Designing a minibinder against a DUF7674 family protein

The target is a DUF7674 family protein from Lactococcus taiwanensis, or possibly one domain of it: MINYDNANYVLINKFPKMREIYLEDEDYYEDLPYLFYESEFTPYIMKLIDTNSITQLKEVFEFIEKLLEMGDERLRTLVGVSVVESLFFENKFMENFEELSKLMGKHTLMEFHQCTDFKNRIENEQKK

The starting design is a helical minibinder of 73 residues: RRARRLKRRVRRVLERTGDDAVRTPAKRLLFVVRFYIRYAPRDPATAADLLPLIEFWYGALVAAMEEEEEEEQ

The site is mostly helical. At one end, the binder's first helix meets target residues Tyr34, Leu35 and Val81, with Tyr4 and Arg74 nearby. The binder's second helix runs past the target's acidic Glu38 and Glu85 to a largely hydrophobic surface formed by Phe88, Phe89, Cys115, Phe118 and Ile122. The third helix reaches the edge of the site near the target's Gln126.

All structures and effects on binding here are computed, not measured in an experiment. Each variant is made from, and compared with, the best design so far, called the template. Substitutions are always in the binder.

1. The first variant combines Y39F and T46D. Tyr39, on the second helix, only grazes the target's Lys119 and Glu123, and Thr46, on the third, grazes its Gln126. Computed binding is about unchanged, and neither substitution is kept. Phe39 has no lasting contact with the target, while Asp46 hydrogen bonds to Gln126 through its own backbone. Both positions seem peripheral, although opposing effects could be hidden in the pair.

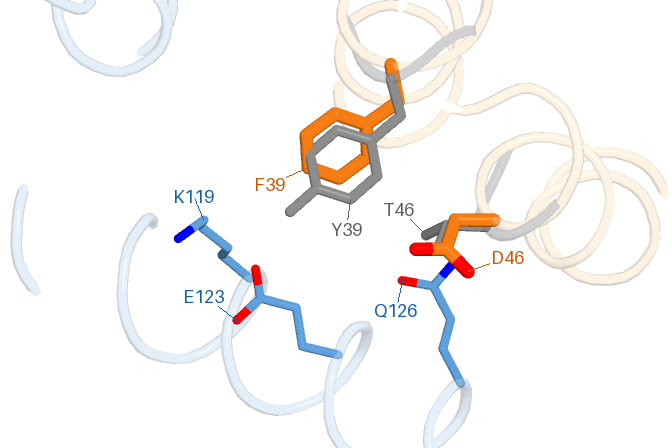
Y39F and T46D near target residues Lys119, Glu123 and Gln126, with old side chains gray, new ones orange and the target's residues blue. The close-ups each come from a single predicted structure, whose polar contacts are dashed; the discussion ignores those that don't recur across predictions.

2. F35S replaces a ring on the second helix that lies against the target's Phe89, Lys119 and Ile122. The variant ranks about level with the template, which stays. The small, polar Ser35 retains only the contact with Phe89. Since losing the rest costs so little, the ring probably contributes less than its contacts suggest.

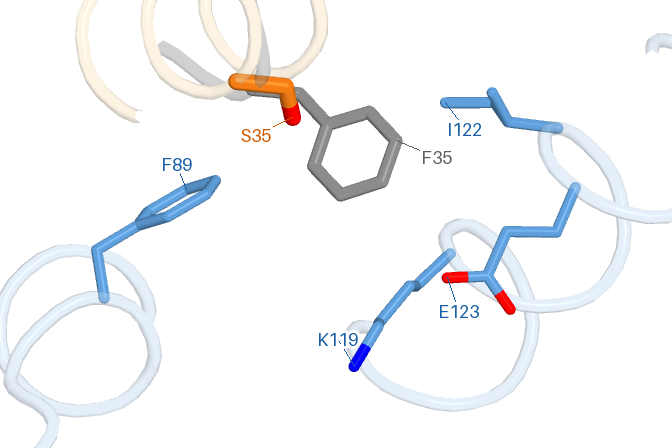
F35S with target residues Phe89, Lys119, Ile122 and Glu123.

3. R11Y and L14I come together on the first helix. Arg11 rests on the target's Tyr34 and Leu35 and forms a salt bridge with its Glu38, while Leu14 contacts its Tyr34 and Val81. Predicted affinity falls sharply, and the pair is dropped. The model cannot place this variant reliably, so there are no new contacts to read. Tyrosine changes both charge and shape, and isoleucine branches close to the backbone, which can disturb helical packing. Either or both could be responsible.

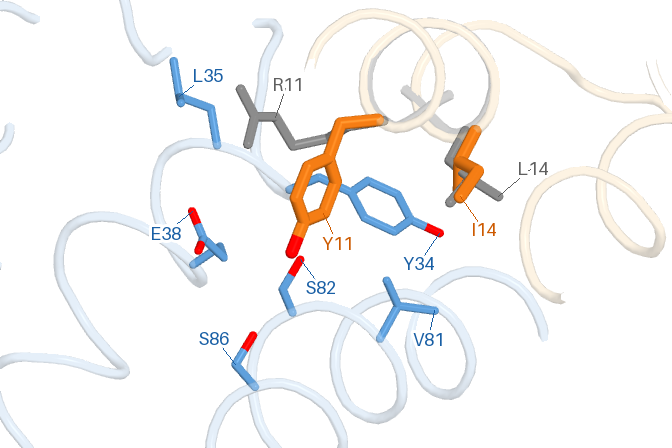
R11Y and L14I with target residues Tyr34, Leu35, Glu38 and Val81.

4. E15R reverses a charge near the end of the first helix. Glu15 lies against the target's Leu32, Pro33 and Tyr34. Its side chain hydrogen bonds to the target's Tyr4 and to the backbone of Tyr34 and Leu35, and its own backbone bonds to Tyr4 and Arg74. By the model, the variant is far less likely to bind, and Glu15 stays. No dependable bound structure emerges. A carboxylate is well suited to accepting hydrogen bonds from backbone NH groups, and arginine, a longer side chain and a donor, presumably cannot take over that role.

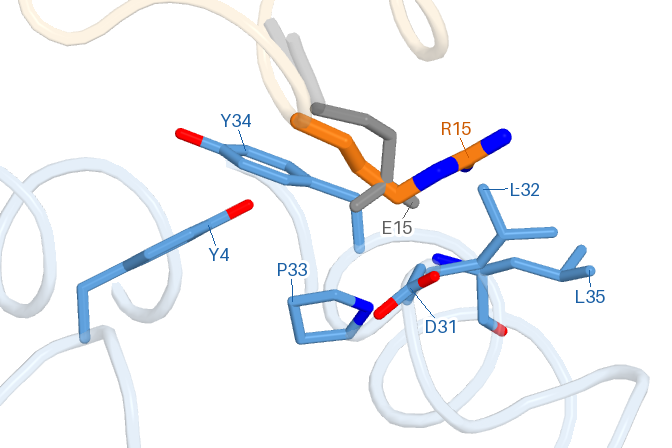
E15R, overlaid on the template's pose, with target residues Tyr4, Leu32, Pro33, Tyr34 and Leu35.

5. R12E also reverses a charge on the first helix, where Arg12 has no persistent contact with the target. Computed binding goes up, and this variant becomes the template. Glu12 makes no persistent contact either. Elsewhere, the binder's Arg11 loses its salt bridge to the target's Glu38, and the binder's Glu15 loses its side-chain bond to the target's Tyr4, so the contacts do not explain the gain. One possibility is that an acidic residue eases repulsion within this arginine-rich helix.

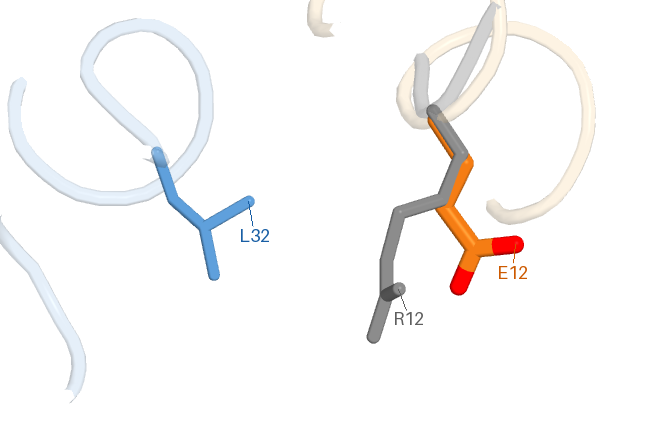
R12E with target residue Leu32.

6. T17Q alters the loop after the first helix, where the backbone of Thr17 hydrogen bonds to the target's Arg74. Predicted affinity holds roughly steady, and the template is retained. Gln17 only brushes Arg74. The binder's Arg23 shifts away from the charge of Arg74, meeting the target's Glu73 and bonding to its Thr77. The binder's Arg34 gains packing against the target's Glu85, while Glu15 loses its backbone bond to the target's Tyr4. These small gains and losses may cancel.

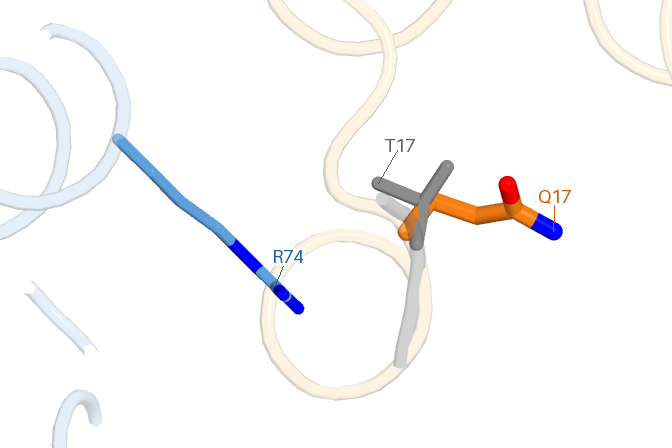
T17Q with target residue Arg74.

7. L53N puts a polar side chain on the third helix, where Leu53 touches the target's Ile122. The ranking hardly moves, so Leu53 remains. Asn53 gives up that hydrophobic contact and hydrogen bonds to the target's Glu125. At this edge of the site, the two interactions appear to be worth about the same.

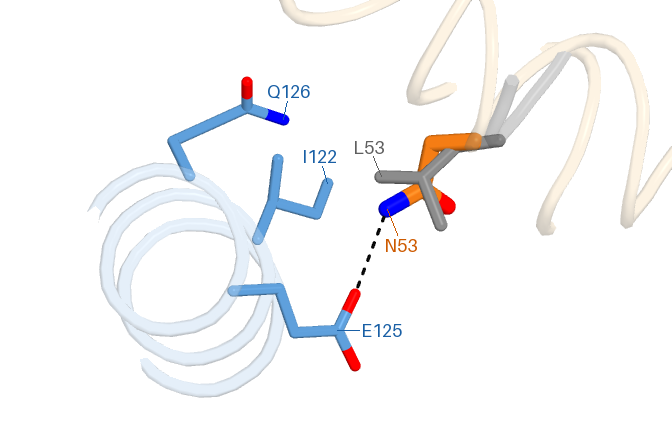
L53N with target residues Ile122, Glu125 and Gln126.

8. F31N changes a residue in the middle of the second helix. Phe31 nestles among the target's Glu85, Phe88, Phe89, Cys115, Phe118, Lys119 and Ile122. Computed binding goes down steeply, and the substitution is discarded. The model finds no convincing way to dock the variant. Asparagine would probably leave much of this pocket empty and bury a polar amide among nonpolar groups.

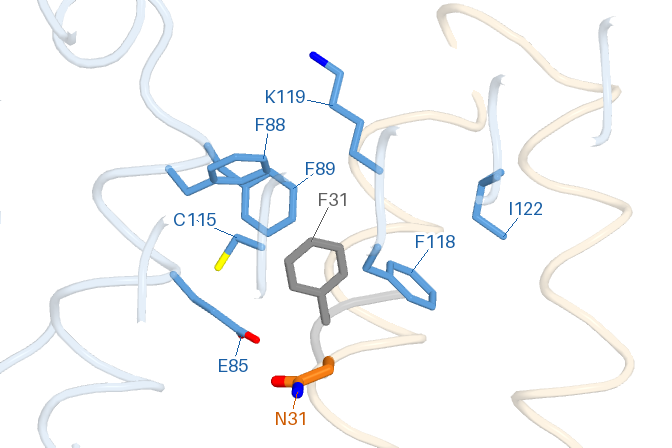
F31N with target residues Phe88, Phe89, Cys115, Phe118 and Ile122.

9. R23L removes a charge early in the second helix. Arg23 lies along the target's Thr77 and Arg74, close to the latter's positive charge. The variant is about as likely to bind as the template, by the model, and is not adopted. Leu23 makes only glancing contact with Thr77. The binder's Lys27 now rests on that threonine, and Glu15 loses its backbone bond to the target's Tyr4. Any relief from repulsion may be offset by the lost contacts.

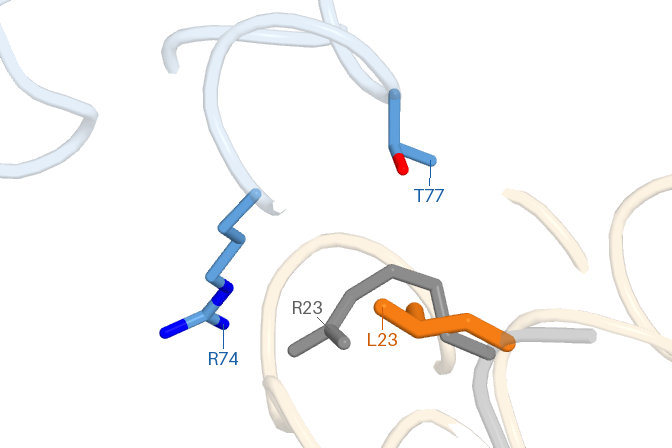
R23L with target residues Arg74 and Thr77.

10. F31Y adds a hydroxyl to the ring that sits among the target's Phe88, Phe89, Cys115, Phe118 and their neighbors. The variant ranks far worse, and Phe31 is kept. Its position on the target cannot be predicted with confidence. Together with F31N, this suggests a snug, nonpolar pocket in which being aromatic is not enough. The hydroxyl may lack room, a hydrogen-bonding partner, or both.

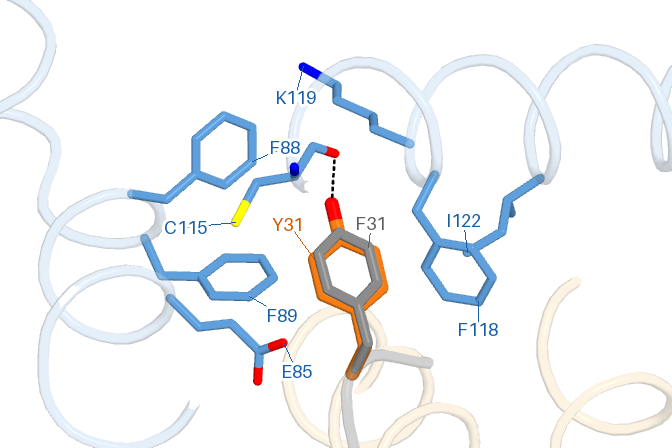
F31Y with target residues Phe88, Phe89, Cys115, Phe118 and Ile122.

11. R34E reverses a charge one helical turn further along. Arg34 forms salt bridges with the target's Glu38 and Glu85, hydrogen bonds to its Ser86 and the backbone of its Val81, and leans on its Phe89. There is a large fall in predicted affinity, and the template stands. Glu34 still touches Phe89, but the salt bridges and hydrogen bonds are gone, and its charge sits near that of Glu38. The binder's Arg11 regains its bridge to Glu38, evidently without making up the loss. This acidic patch appears to need a positive partner at position 34.

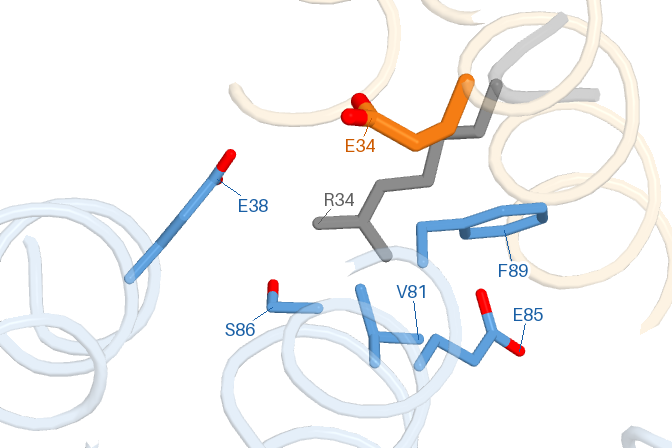
R34E with target residues Glu38, Val81, Glu85, Ser86 and Phe89.

12. F35M replaces the ring that, in the current template, contacts the target's Phe89, Lys119, Ile122 and Glu123. The model finds this variant more likely to bind, and it becomes the template. Met35 keeps these contacts except the one with Glu123. The binder's Arg34 gains packing against the target's Glu85, and the binder's Thr46 loses a backbone bond to the target's Gln126. Serine here was neutral, so bulk alone is unlikely to be what matters. Flexible methionine may cover the hydrophobic surface that serine leaves bare while fitting more easily than a rigid ring.

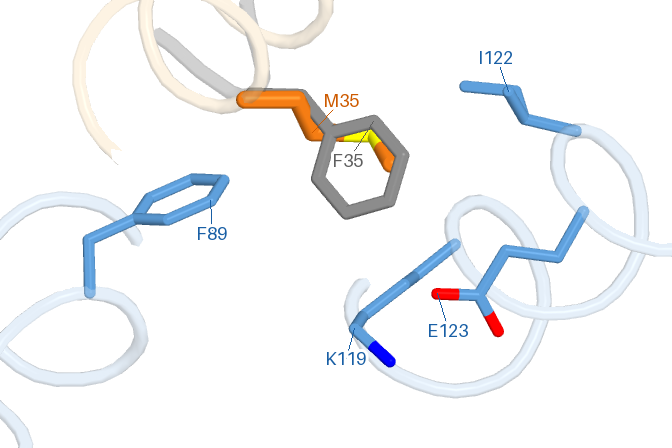
F35M with target residues Phe89, Lys119, Ile122 and Glu123.

13. F31V is paired with D49T. Phe31 occupies the target pocket lined by Phe88, Phe89, Cys115 and Phe118, while Asp49, on the third helix, bonds through its backbone to the target's Gln126. Computed binding goes down by a wide margin, and neither substitution is carried forward. No reliable complex is predicted. Valine is nonpolar but probably too short to fill the pocket. The earlier results at position 31 make it the likelier cause, although the effect of D49T is not isolated.

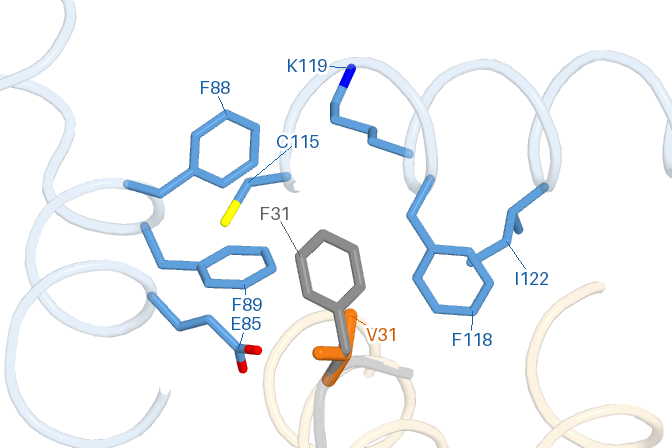
F31V, overlaid on the template's pose, with target residues Phe88, Phe89, Cys115, Phe118 and Ile122.

14. E15F introduces an aromatic ring where Glu15 touches the target's Leu32, Pro33 and Tyr34 and hydrogen bonds to the backbone of its Tyr34 and Leu35. The variant ranks much worse and is set aside. The model leaves its placement uncertain. The hydrophobic neighbors might seem to invite a ring, but phenylalanine cannot accept those hydrogen bonds, which probably matter more.

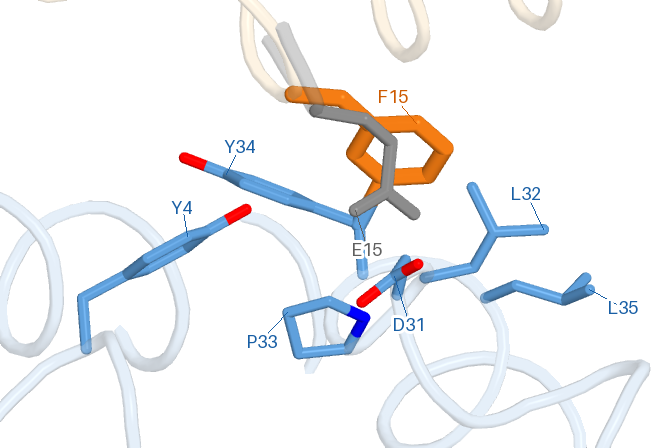
E15F with target residues Tyr4, Leu32, Pro33, Tyr34 and Leu35.

15. Y39F now appears alone, in a template where Tyr39 hydrogen bonds to the target's Glu123. Predicted affinity is essentially the same, and tyrosine stays. Phe39 has no stable contact with the target, and the binder's Arg28 comes near the like charge of the target's Arg121. The lost bond seems to be worth little, as is common at the rim of an interface, where water competes for polar groups.

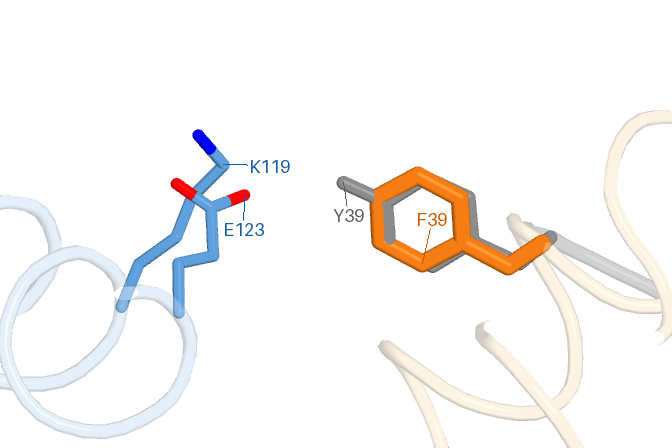
Y39F with target residues Lys119 and Glu123.

16. E15W places tryptophan where Glu15 bonds to the backbone of the target's Tyr34 and Leu35, beside its Leu32 and Pro33. This variant is much less likely to bind, by the model, and the template is unchanged. It yields no trustworthy bound arrangement. Arginine, phenylalanine and tryptophan are all larger than glutamate and all lack its carboxylate, so lost hydrogen bonds, crowding or both could explain their shared result.

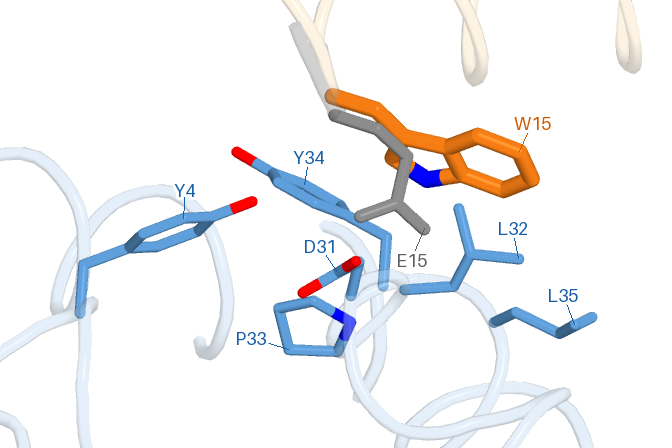
E15W with target residues Tyr4, Leu32, Pro33, Tyr34 and Leu35.

17. R11F is combined with D20S. In this template, Arg11 rests on the target's Tyr34 and Leu35 without a salt bridge, and Asp20, at the start of the second helix, just reaches the target's Glu73. Predicted affinity rises, and both substitutions are kept. Phe11 lies against the target's Tyr34, Glu38 and Val81, while Ser20 still only skims Glu73. The binder's Arg23 gains a salt bridge to Glu73, and its Lys27 gains contact with the target's Glu85. Lost are the binder's Lys7 bridge to Glu38, its Leu30 contact with Val81 and its Arg34 bond to Ser86. The ring may improve hydrophobic packing, and removing Asp20 may free Arg23 to pair with Glu73, but the credit cannot be divided. Since a ring is tolerated here, the result of variant 3 may reflect Ile14, the tyrosine hydroxyl or the different template.

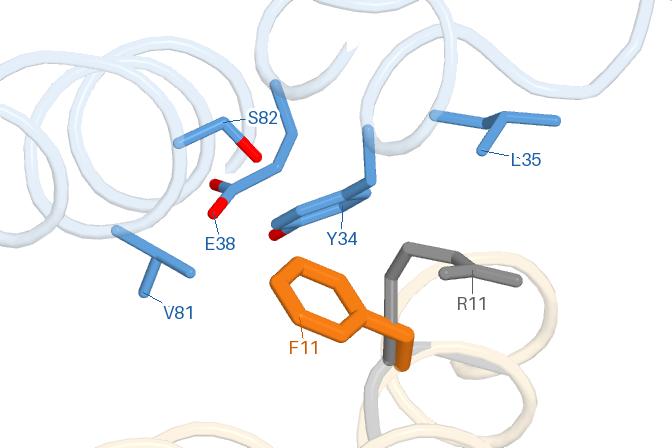
R11F with target residues Tyr34, Leu35, Glu38 and Val81.

The best design overall is variant 17, which carries R11F, R12E, D20S and F35M. It ranks far better than the starting design, and its interface is predicted with confidence.

Its sequence is: RRARRLKRRVFEVLERTGDSAVRTPAKRLLFVVRMYIRYAPRDPATAADLLPLIEFWYGALVAAMEEEEEEEQ

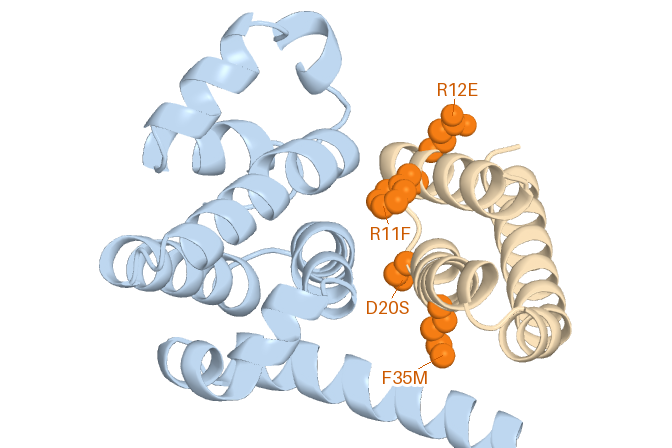
The whole final complex, with the target pale blue, the binder pale orange and the side chains that differ from the start shown as orange spheres.

The predictions favor a binder built around Glu15, Phe31 and Arg34. Position 15 calls for glutamate, to accept hydrogen bonds from the backbone of the target's Tyr34 and Leu35. Position 31 calls for phenylalanine, to fill the pocket formed by the target's Phe88, Phe89, Cys115 and Phe118. Position 34 calls for a positive, hydrogen-bonding side chain between the target's Glu38 and Glu85.

Around these anchors, the model prefers methionine at 35, against the target's Phe89 and Ile122, and glutamate at 12, for reasons the contacts leave open. Phe11 and Ser20 are favored as a pair. Leu14, against the target's Tyr34 and Val81, is prudent to keep, although it was never changed alone. Binder positions 17, 23, 39, 46 and 53 tolerate the substitutions tried. The predictions argue against a positive or aromatic residue at 15, a smaller or hydroxyl-bearing one at 31, and a negative charge at 34.